# Antibody Fv variants against a bacterial Trm112 family protein

The target is a bacterial Trm112 family protein: MIDKELLAILACPDTRQPLALAGSDVIERINAAISAGTQKNVGGALVDTALEAGLVREDGARVYPIRDGIPVLLSEEGLPVSS

The starting Fv, numbered sequentially along each chain: VH: EVQLQQSGPELVQPGASVKISCKTSGYDLDNKFIHWVKQSHGKSLEWIGGILTDDSTTSYKQSFKDKATLTVDKSSSTAYMELNSLTSEDSAVYYCATDGLKYWGQGTLVTVSA VL: DILLTQSPAILSVSPGERVSFSCRASQSIIKYLHWFQQRINGSPRLLIEYASKLQSGIPSRFSGSGSGTDFTLTINSVESEDIADYYCQQSYKRPLTFGSGTKLEIK

Folding the sequences together gives this model.
Amino acid sequence: MIDKELLAILACPDTRQPLALAGSDVIERINAAISAGTQKNVGGALVDTALEAGLVREDGARVYPIRDGIPVLLSEEGLPVSS
Amino acid sequence: EVQLQQSGPELVQPGASVKISCKTSGYDLDNKFIHWVKQSHGKSLEWIGGILTDDSTTSYKQSFKDKATLTVDKSSSTAYMELNSLTSEDSAVYYCATDGLKYWGQGTLVTVSA
Amino acid sequence: DILLTQSPAILSVSPGERVSFSCRASQSIIKYLHWFQQRINGSPRLLIEYASKLQSGIPSRFSGSGSGTDFTLTINSVESEDIADYYCQQSYKRPLTFGSGTKLEIK
Repeated sequence: MIDKELLAILACPDTRQPLALAGSDVIERINAAISAGTQKNVGGALVDTALEAGLVREDGARVYPIRDGIPVLLSEEGLPVSS
Repeated sequence: EVQLQQSGPELVQPGASVKISCKTSGYDLDNKFIHWVKQSHGKSLEWIGGILTDDSTTSYKQSFKDKATLTVDKSSSTAYMELNSLTSEDSAVYYCATDGLKYWGQGTLVTVSA
Repeated sequence: DILLTQSPAILSVSPGERVSFSCRASQSIIKYLHWFQQRINGSPRLLIEYASKLQSGIPSRFSGSGSGTDFTLTINSVESEDIADYYCQQSYKRPLTFGSGTKLEIK
């Protein structure tokens, strides 16, 4: 569980845009792509595990995973959001 | 109608290699993941791995990393799996599948004779 | 790797009976659990996606339920054409894994 005060200071490592907890619609869309085998991270690796939670960037274009309650805020681990 | 048509049965000697094909039709193969699955006689299904059609990015179960090589030729809508250094433990039916595991090929029987 | 444990190994029932198949995961897979039917000499056939989503063309007597670690496939009234092996499969985490299967027999 991410503390509200910690969440308020989290930012995208590339753009420094604010991050917020992703809604269920965003998580389900990403998880559908993961299940289909088509979701890559920014580093070019296929994502191999569905998300329980994530942080969506203010512009909506990128999600960072939360794994075991820990935000994965590494540039190459970001998940591009596509329509 | 979506079809995955696999190459026919193979009878091979220990130590040889075999290459199984999986031709798709009625299905848009752009940005799709093709899975490969092994089923030994009378046993459950075991995921081997898969390949992304757009750039040939692969994912393998660890136990198959040195056994199987996956490729895809998008222009012919055909995926391939090569199995090397065959032993009797490799005798099985091998399936390709896509759209998750919704569409399946008919299976290819590989028999490694002693 | 996520282990899927199916029980029982064999179900023997009479036509028209209600039957349930159990699948348990070694860790939570949320609802990323799918059910397959495989008739003798046939390829696996997807019945249920995401624990409970019945696939197009599958008879309504099939249903699925559960979440987390415990999942159930149910046939409300077994027909002779339902004689097959049934497998659960998870897509939560690679490698994808299958249960060992439950064989459905008619008495």

All structures and effects on binding are computed rather than measured, and reflect a prediction model's assessment of each interface.

## Variant 1: light Tyr92Glu + Arg94Ala

Light Tyr92Glu + Arg94Ala is predicted to bind more weakly than the starting design, which remains the baseline. In that design, light Tyr92 lies against target Thr49 and Ala50 and hydrogen-bonds to Glu52, while light Arg94 rests on target Asp48. Both also form main-chain hydrogen bonds with this loop. The variant cannot be placed reliably, perhaps because the large side chains support that backbone pairing, or because glutamate is unwelcome beside an acidic loop.

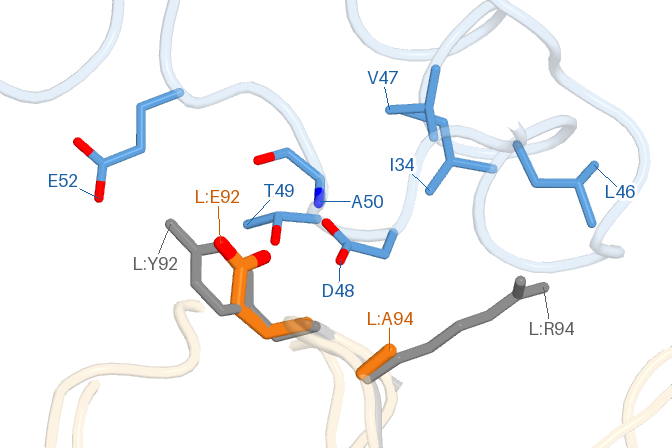
Light Tyr92Glu + Arg94Ala is laid onto the baseline pose near target Asp48, Thr49, Ala50 and Glu52, with old side chains gray, new ones orange and target residues blue. Throughout, dashed lines are the polar contacts of just the one model drawn; the text follows the consensus of the predictions, so the two can differ.

## Variant 2: heavy Asn31Asp + light Arg94Met

Heavy Asn31Asp + light Arg94Met is expected to reduce affinity. In the baseline, heavy Asn31 touches target Thr38 and light Arg94 touches target Asp48; the variant's contacts are uncertain. Methionine keeps much of arginine's length but lacks its charge and hydrogen-bond donors, which may matter near an aspartate. The effects of the two changes are not separated here.

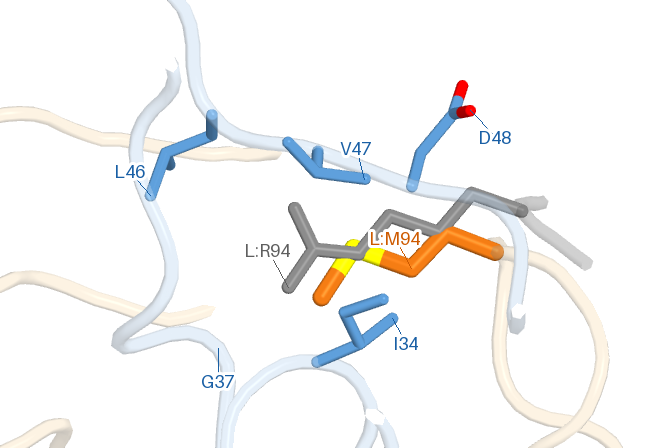
Light Arg94Met is shown with target Ile34, Val47 and Asp48.

## Variant 3: heavy Asp55Trp + Thr57Gln

With heavy Asp55Trp + Thr57Gln, predicted binding weakens. Both original residues engage target Lys40: heavy Asp55 through a salt bridge, and heavy Thr57 through a hydrogen bond while also touching target Leu46. No dependable pose emerges for the variant. Tryptophan cannot supply the negative charge, and glutamine may be too long to reproduce threonine's geometry.

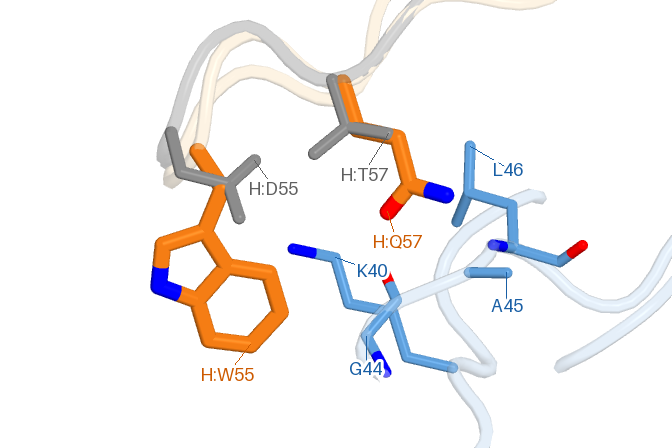
Heavy Asp55Trp + Thr57Gln is overlaid on the baseline pose beside target Lys40 and Leu46.

## Variant 4: heavy Lys32Asn + light Lys93Leu

Heavy Lys32Asn + light Lys93Leu is predicted to bind more weakly. Heavy Lys32 only grazes target Thr38, and light Lys93 lies against target Thr49. The new residues cannot be located with confidence. Each change removes a positive charge, which could matter against an acidic target, but the contacts offer no firm explanation.

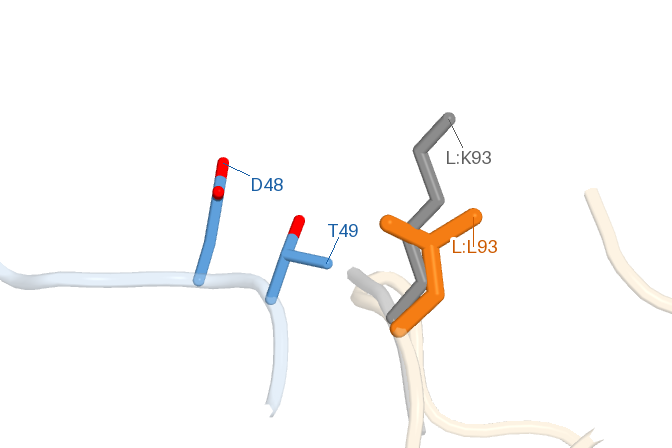
Light Lys93Leu appears next to target Asp48 and Thr49.

## Variant 5: heavy Phe33Met

Heavy Phe33Met is predicted to bind much more tightly and becomes the baseline. The phenylalanine contacts target Gly37 and Leu46, whereas methionine keeps only Gly37. The gains appear elsewhere: heavy Leu52 now reaches target Leu46, and light Ser91 settles against target Ser35 with a backbone hydrogen bond. A plausible reading is that replacing a rigid ring with a slimmer, flexible side chain lets both chains seat better.

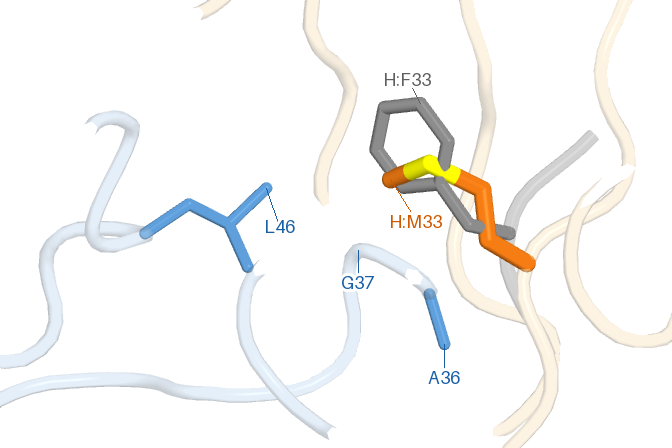
Heavy Phe33Met is shown with target Ala36, Gly37 and Leu46.

## Variant 6: heavy Asp55Trp + Thr58Asp

Adding heavy Asp55Trp + Thr58Asp to the new baseline is expected to reduce affinity sharply. Heavy Thr58 has only marginal contact with target Leu46, while heavy Asp55 supplies the salt bridge to target Lys40. The variant's binding mode is unresolved. Both variants containing Asp55Trp fare poorly, which suggests that the charge pair matters, although neither tests it alone.

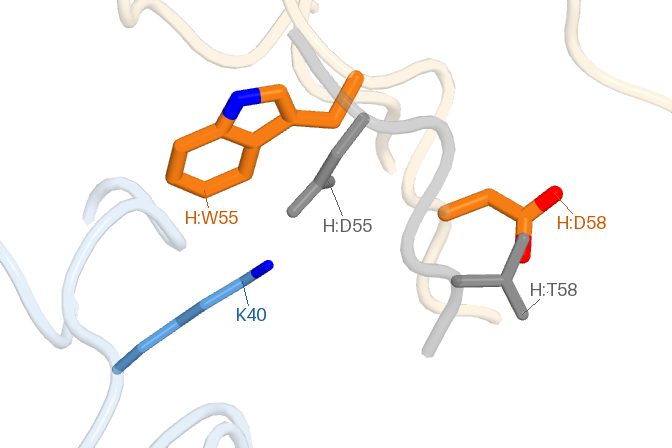
Heavy Asp55Trp + Thr58Asp is drawn with target Lys40.

## Variant 7: heavy Lys32Gln + light Ile30Met

Much weaker binding is predicted for heavy Lys32Gln + light Ile30Met. Light Met30 keeps the isoleucine's contact with target Glu52, and heavy Gln32 loses a faint contact with target Thr38. Elsewhere, the salt bridge from light Lys31 to target Glu28 disappears, as does the backbone hydrogen bond between light Ser91 and target Ser35. The cost may therefore be indirect, and either change could be responsible.

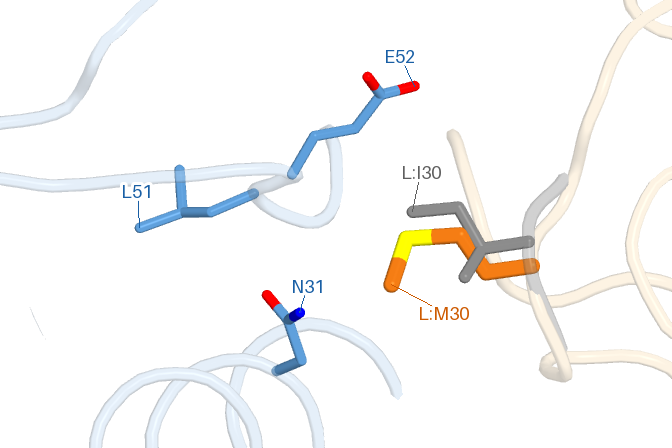
Light Ile30Met is shown near target Asn31, Leu51 and Glu52.

## Variant 8: light Tyr50Lys + Tyr92Trp

Light Tyr50Lys + Tyr92Trp lowers the expected affinity. Light Trp92 preserves the tyrosine's packing and backbone pairing and extends to target Leu51 and Glu52. Light Lys50, however, loses the tyrosine's slight contact with target Ala32 and Ser35. Packing also lapses between light Tyr32 and target Ala50, and between light Ser91 and target Ser35. The wider reach of one residue apparently fails to offset the losses around it.

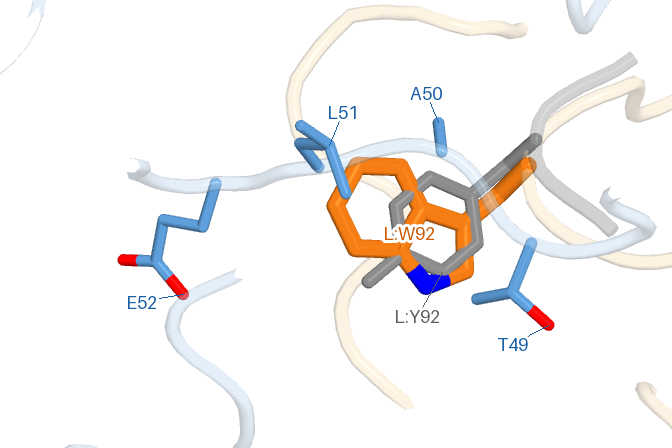
Light Tyr92Trp is shown along target Thr49, Ala50, Leu51 and Glu52.

## Variant 9: light Tyr92Ile + Arg94Asn

Light Tyr92Ile + Arg94Asn is predicted to bind far more weakly. In this baseline, light Arg94 hydrogen-bonds to the backbone of target Ile34 and Val47, besides pairing with Asp48, and light Tyr92 lies along target Thr49 and Ala50. The variant has no trustworthy pose. Asparagine is probably too short to span the same sites, and branched isoleucine may fit the loop less well than a flat ring.

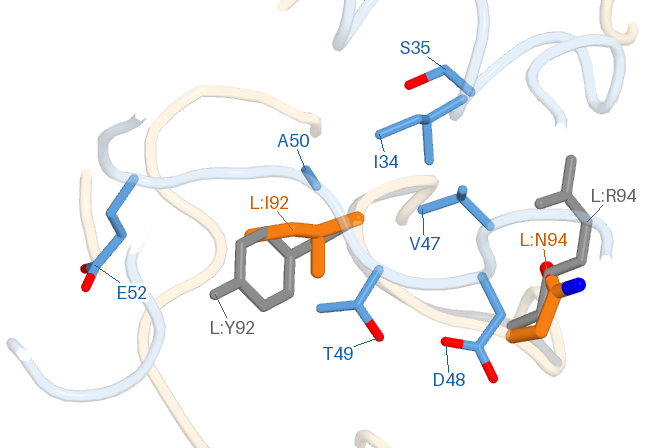
Light Tyr92Ile + Arg94Asn is superimposed on the baseline pose with target Ile34, Val47, Asp48, Thr49 and Ala50.

## Variant 10: light Tyr50Val + Lys93Tyr

For light Tyr50Val + Lys93Tyr, the prediction is weaker binding. Light Tyr93 touches target Thr49 as the lysine does, so the ring gains no new partner. Light Val50 gives up the glancing contact with target Ala32 and Ser35. Reduced reach toward the helix or the loss of a positive charge near the acidic loop could account for the result.

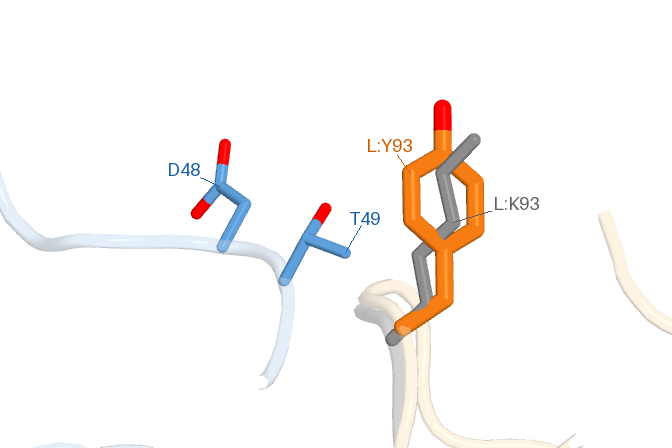
Light Lys93Tyr is drawn beside target Asp48 and Thr49.

## Variant 11: heavy Met33Asn + His35Leu

Heavy Met33Asn + His35Leu is expected to reduce affinity greatly. Heavy Asn33 trades target Gly37 for Ala36 and Thr38, hydrogen-bonding to the latter, and heavy Leu35 meets target Ala36 more fully than histidine does. The pose shifts, bringing new contacts for heavy Asn31, Thr57 and Ser59. However, target Lys40 loses its bonds to heavy Asp55 and Thr57, and target Leu46 parts from heavy Leu52. The new contacts seem a poor exchange for that grip.

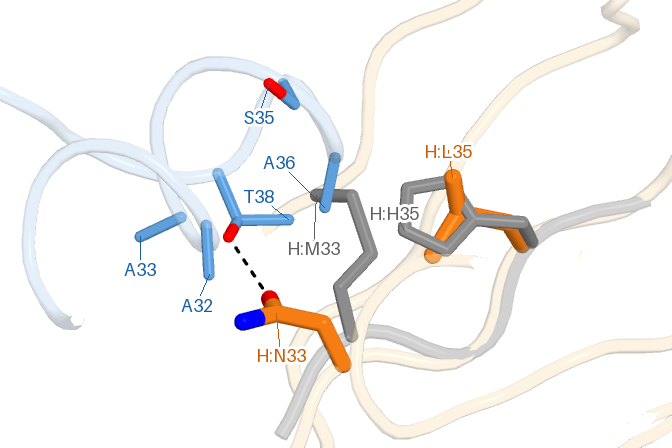
Heavy Met33Asn + His35Leu is shown near target Ala36 and Thr38, with the old binder laid onto the new pose.

## Variant 12: heavy Asn31Asp + light Tyr32Gln

Heavy Asn31Asp + light Tyr32Gln is expected to enhance affinity, and both changes join the baseline. Light Gln32 retains contact with target Ala50 but leaves target Asn31 and hydrogen-bonds to target Ser35 instead. Heavy Asp31 skims target Thr38 just as asparagine does. The gain comes despite loss of the salt bridge between light Lys31 and target Glu28. Glutamine's flexible amide may suit the helix's serine well, but neither change is tested alone.

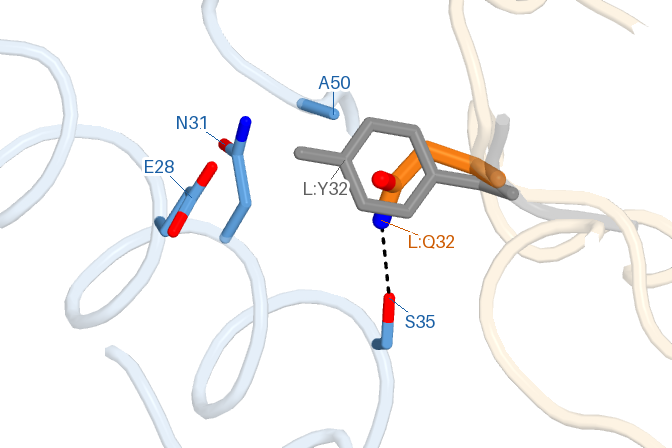
Light Tyr32Gln appears with target Glu28, Asn31, Ser35 and Ala50.

## Variant 13: heavy Lys32Gln

On its own, heavy Lys32Gln is predicted to bind much more weakly. Lysine and glutamine both just brush target Thr38, so direct contact does not explain the drop. Heavy His35 loses a hydrogen bond to the backbone of target Ala36, possibly a symptom of a disturbed binder loop. The lysine may contribute through charge or loop shape, consistent with variants 4 and 7, which also replace it.

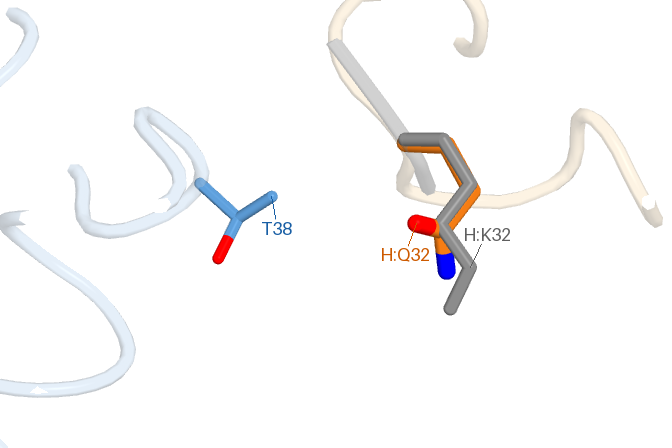
Heavy Lys32Gln is shown beside target Thr38.

## Variant 14: heavy Ser56Gly + light Gln55Ala

Heavy Ser56Gly + light Gln55Ala leaves predicted binding about the same and is not carried forward. Neither position makes lasting contact with the target before or after the change, so trimming these side chains appears to remove nothing the interface uses.

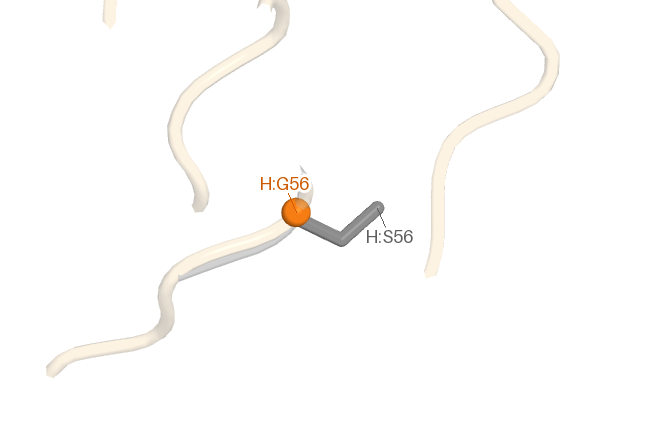
Heavy Ser56Gly is shown, with no target residue close enough to draw.

## Variant 15: heavy Asp28Thr + Ser56Gly

Expected affinity is essentially unchanged by heavy Asp28Thr + Ser56Gly, and the baseline stands. Neither the old nor the new residues engage the target consistently. The negative charge at heavy position 28 thus seems dispensable in this setting.

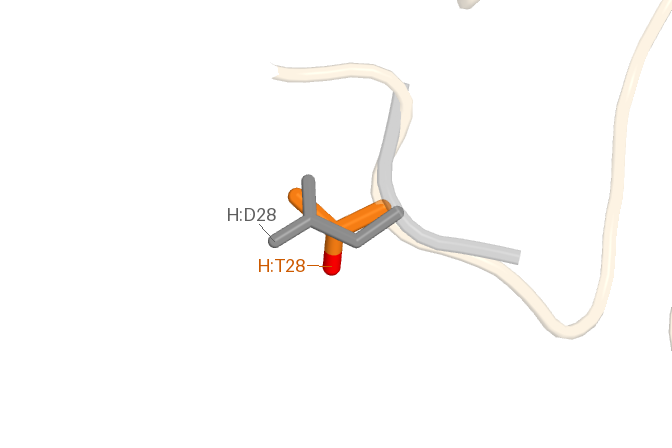
Heavy Asp28Thr is shown, with no target residue within drawing range.

## Variant 16: heavy Ser56Gly

Heavy Ser56Gly alone is predicted to bind about as tightly as the baseline and is not kept. Although its neighbors, heavy Asp55 and Thr57, hold target Lys40, neither serine nor glycine here has a stable target partner. This result makes it less likely that opposing effects cancel in variants 14 and 15.

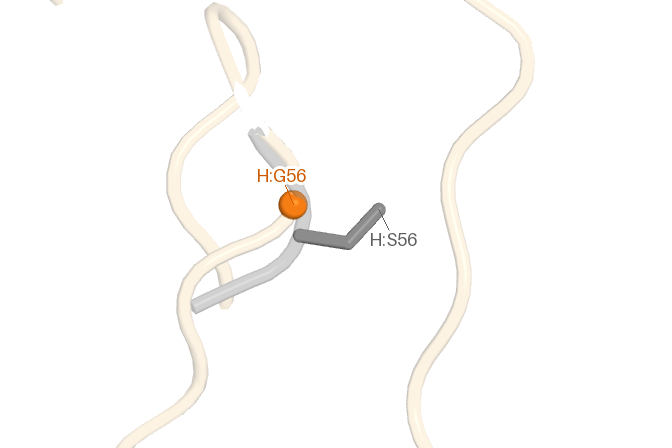
Heavy Ser56Gly appears without any nearby target residue.

## Variant 17: heavy Asp28Thr + His35Met

Heavy Asp28Thr + His35Met is predicted to bind more tightly, and both changes are kept. Heavy position 28 still has no regular target contact. Heavy Met35 replaces histidine's hydrogen bond to the target Ala36 backbone with packing against that residue. Since Asp28Thr looks neutral in variant 15, His35Met is the likelier contributor, perhaps because a flexible nonpolar chain suits alanine's methyl group. Leucine also reaches target Ala36 in variant 11, where Met33Asn accompanies it, so this contact alone guarantees nothing.

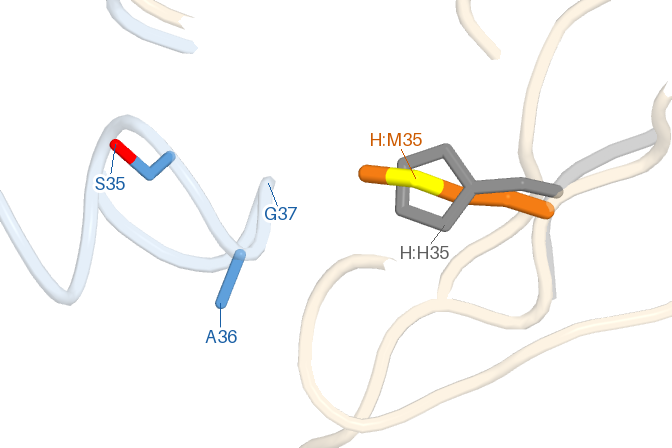
Heavy His35Met is shown with target Ser35, Ala36 and Gly37.

## Heavy Asp28Thr + Asn31Asp + Phe33Met + His35Met with light Tyr32Gln

Variant 17 is the best design overall. Its interface is modelled with confidence, and it is predicted to bind far more tightly than the starting Fv.

Its sequence is: VH: EVQLQQSGPELVQPGASVKISCKTSGYTLDDKMIMWVKQSHGKSLEWIGGILTDDSTTSYKQSFKDKATLTVDKSSSTAYMELNSLTSEDSAVYYCATDGLKYWGQGTLVTVSA VL: DILLTQSPAILSVSPGERVSFSCRASQSIIKQLHWFQQRINGSPRLLIEYASKLQSGIPSRFSGSGSGTDFTLTINSVESEDIADYYCQQSYKRPLTFGSGTKLEIK

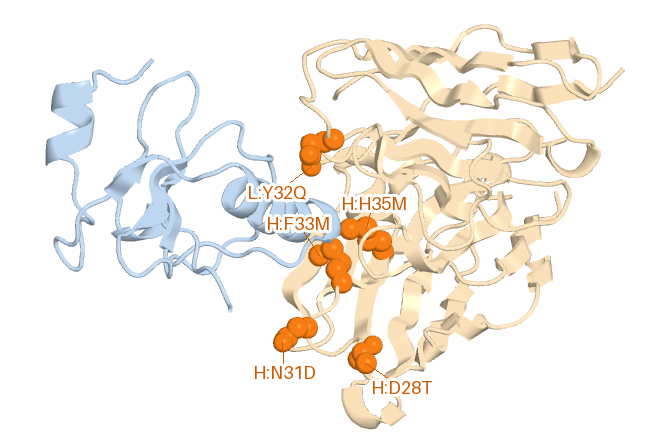
The whole complex shows the target in pale blue and the binder in pale orange, with side chains that differ from the start as orange spheres.

## What the target wants from a binder

Where the target helix ends, at Ala36 and Gly37, the predictions favor flexible nonpolar side chains. Methionine at heavy 33 has the clearest support, and methionine at heavy 35 probably helps. Nearby, target Ser35 takes hydrogen bonds from neutral polar residues, light Gln32 and Ser91, while light Tyr50 rests on target Ala32.

Along the following loop, the favored designs hold target Lys40 with an acid at heavy 55 and a small hydroxyl residue at heavy 57, and cover target Thr38 and Leu46 with heavy Leu52. Light Tyr92 and Arg94 pair with the backbone of target Ala50 and Asp48, and their side chains reach target Glu52 and Ile34. An aromatic ring and a long hydrogen-bond donor appear to suit these light-chain positions, although they are only changed in combinations.

The predictions argue against replacing heavy Lys32, however slight its contact looks, and against giving up the bonds to target Lys40 for new contacts elsewhere. Combinations that replace light Tyr50, Tyr92, Lys93 or Arg94 are all disfavored. Heavy 28, heavy 56 and light 55 tolerate the changes tried, with no sign that they raise predicted affinity.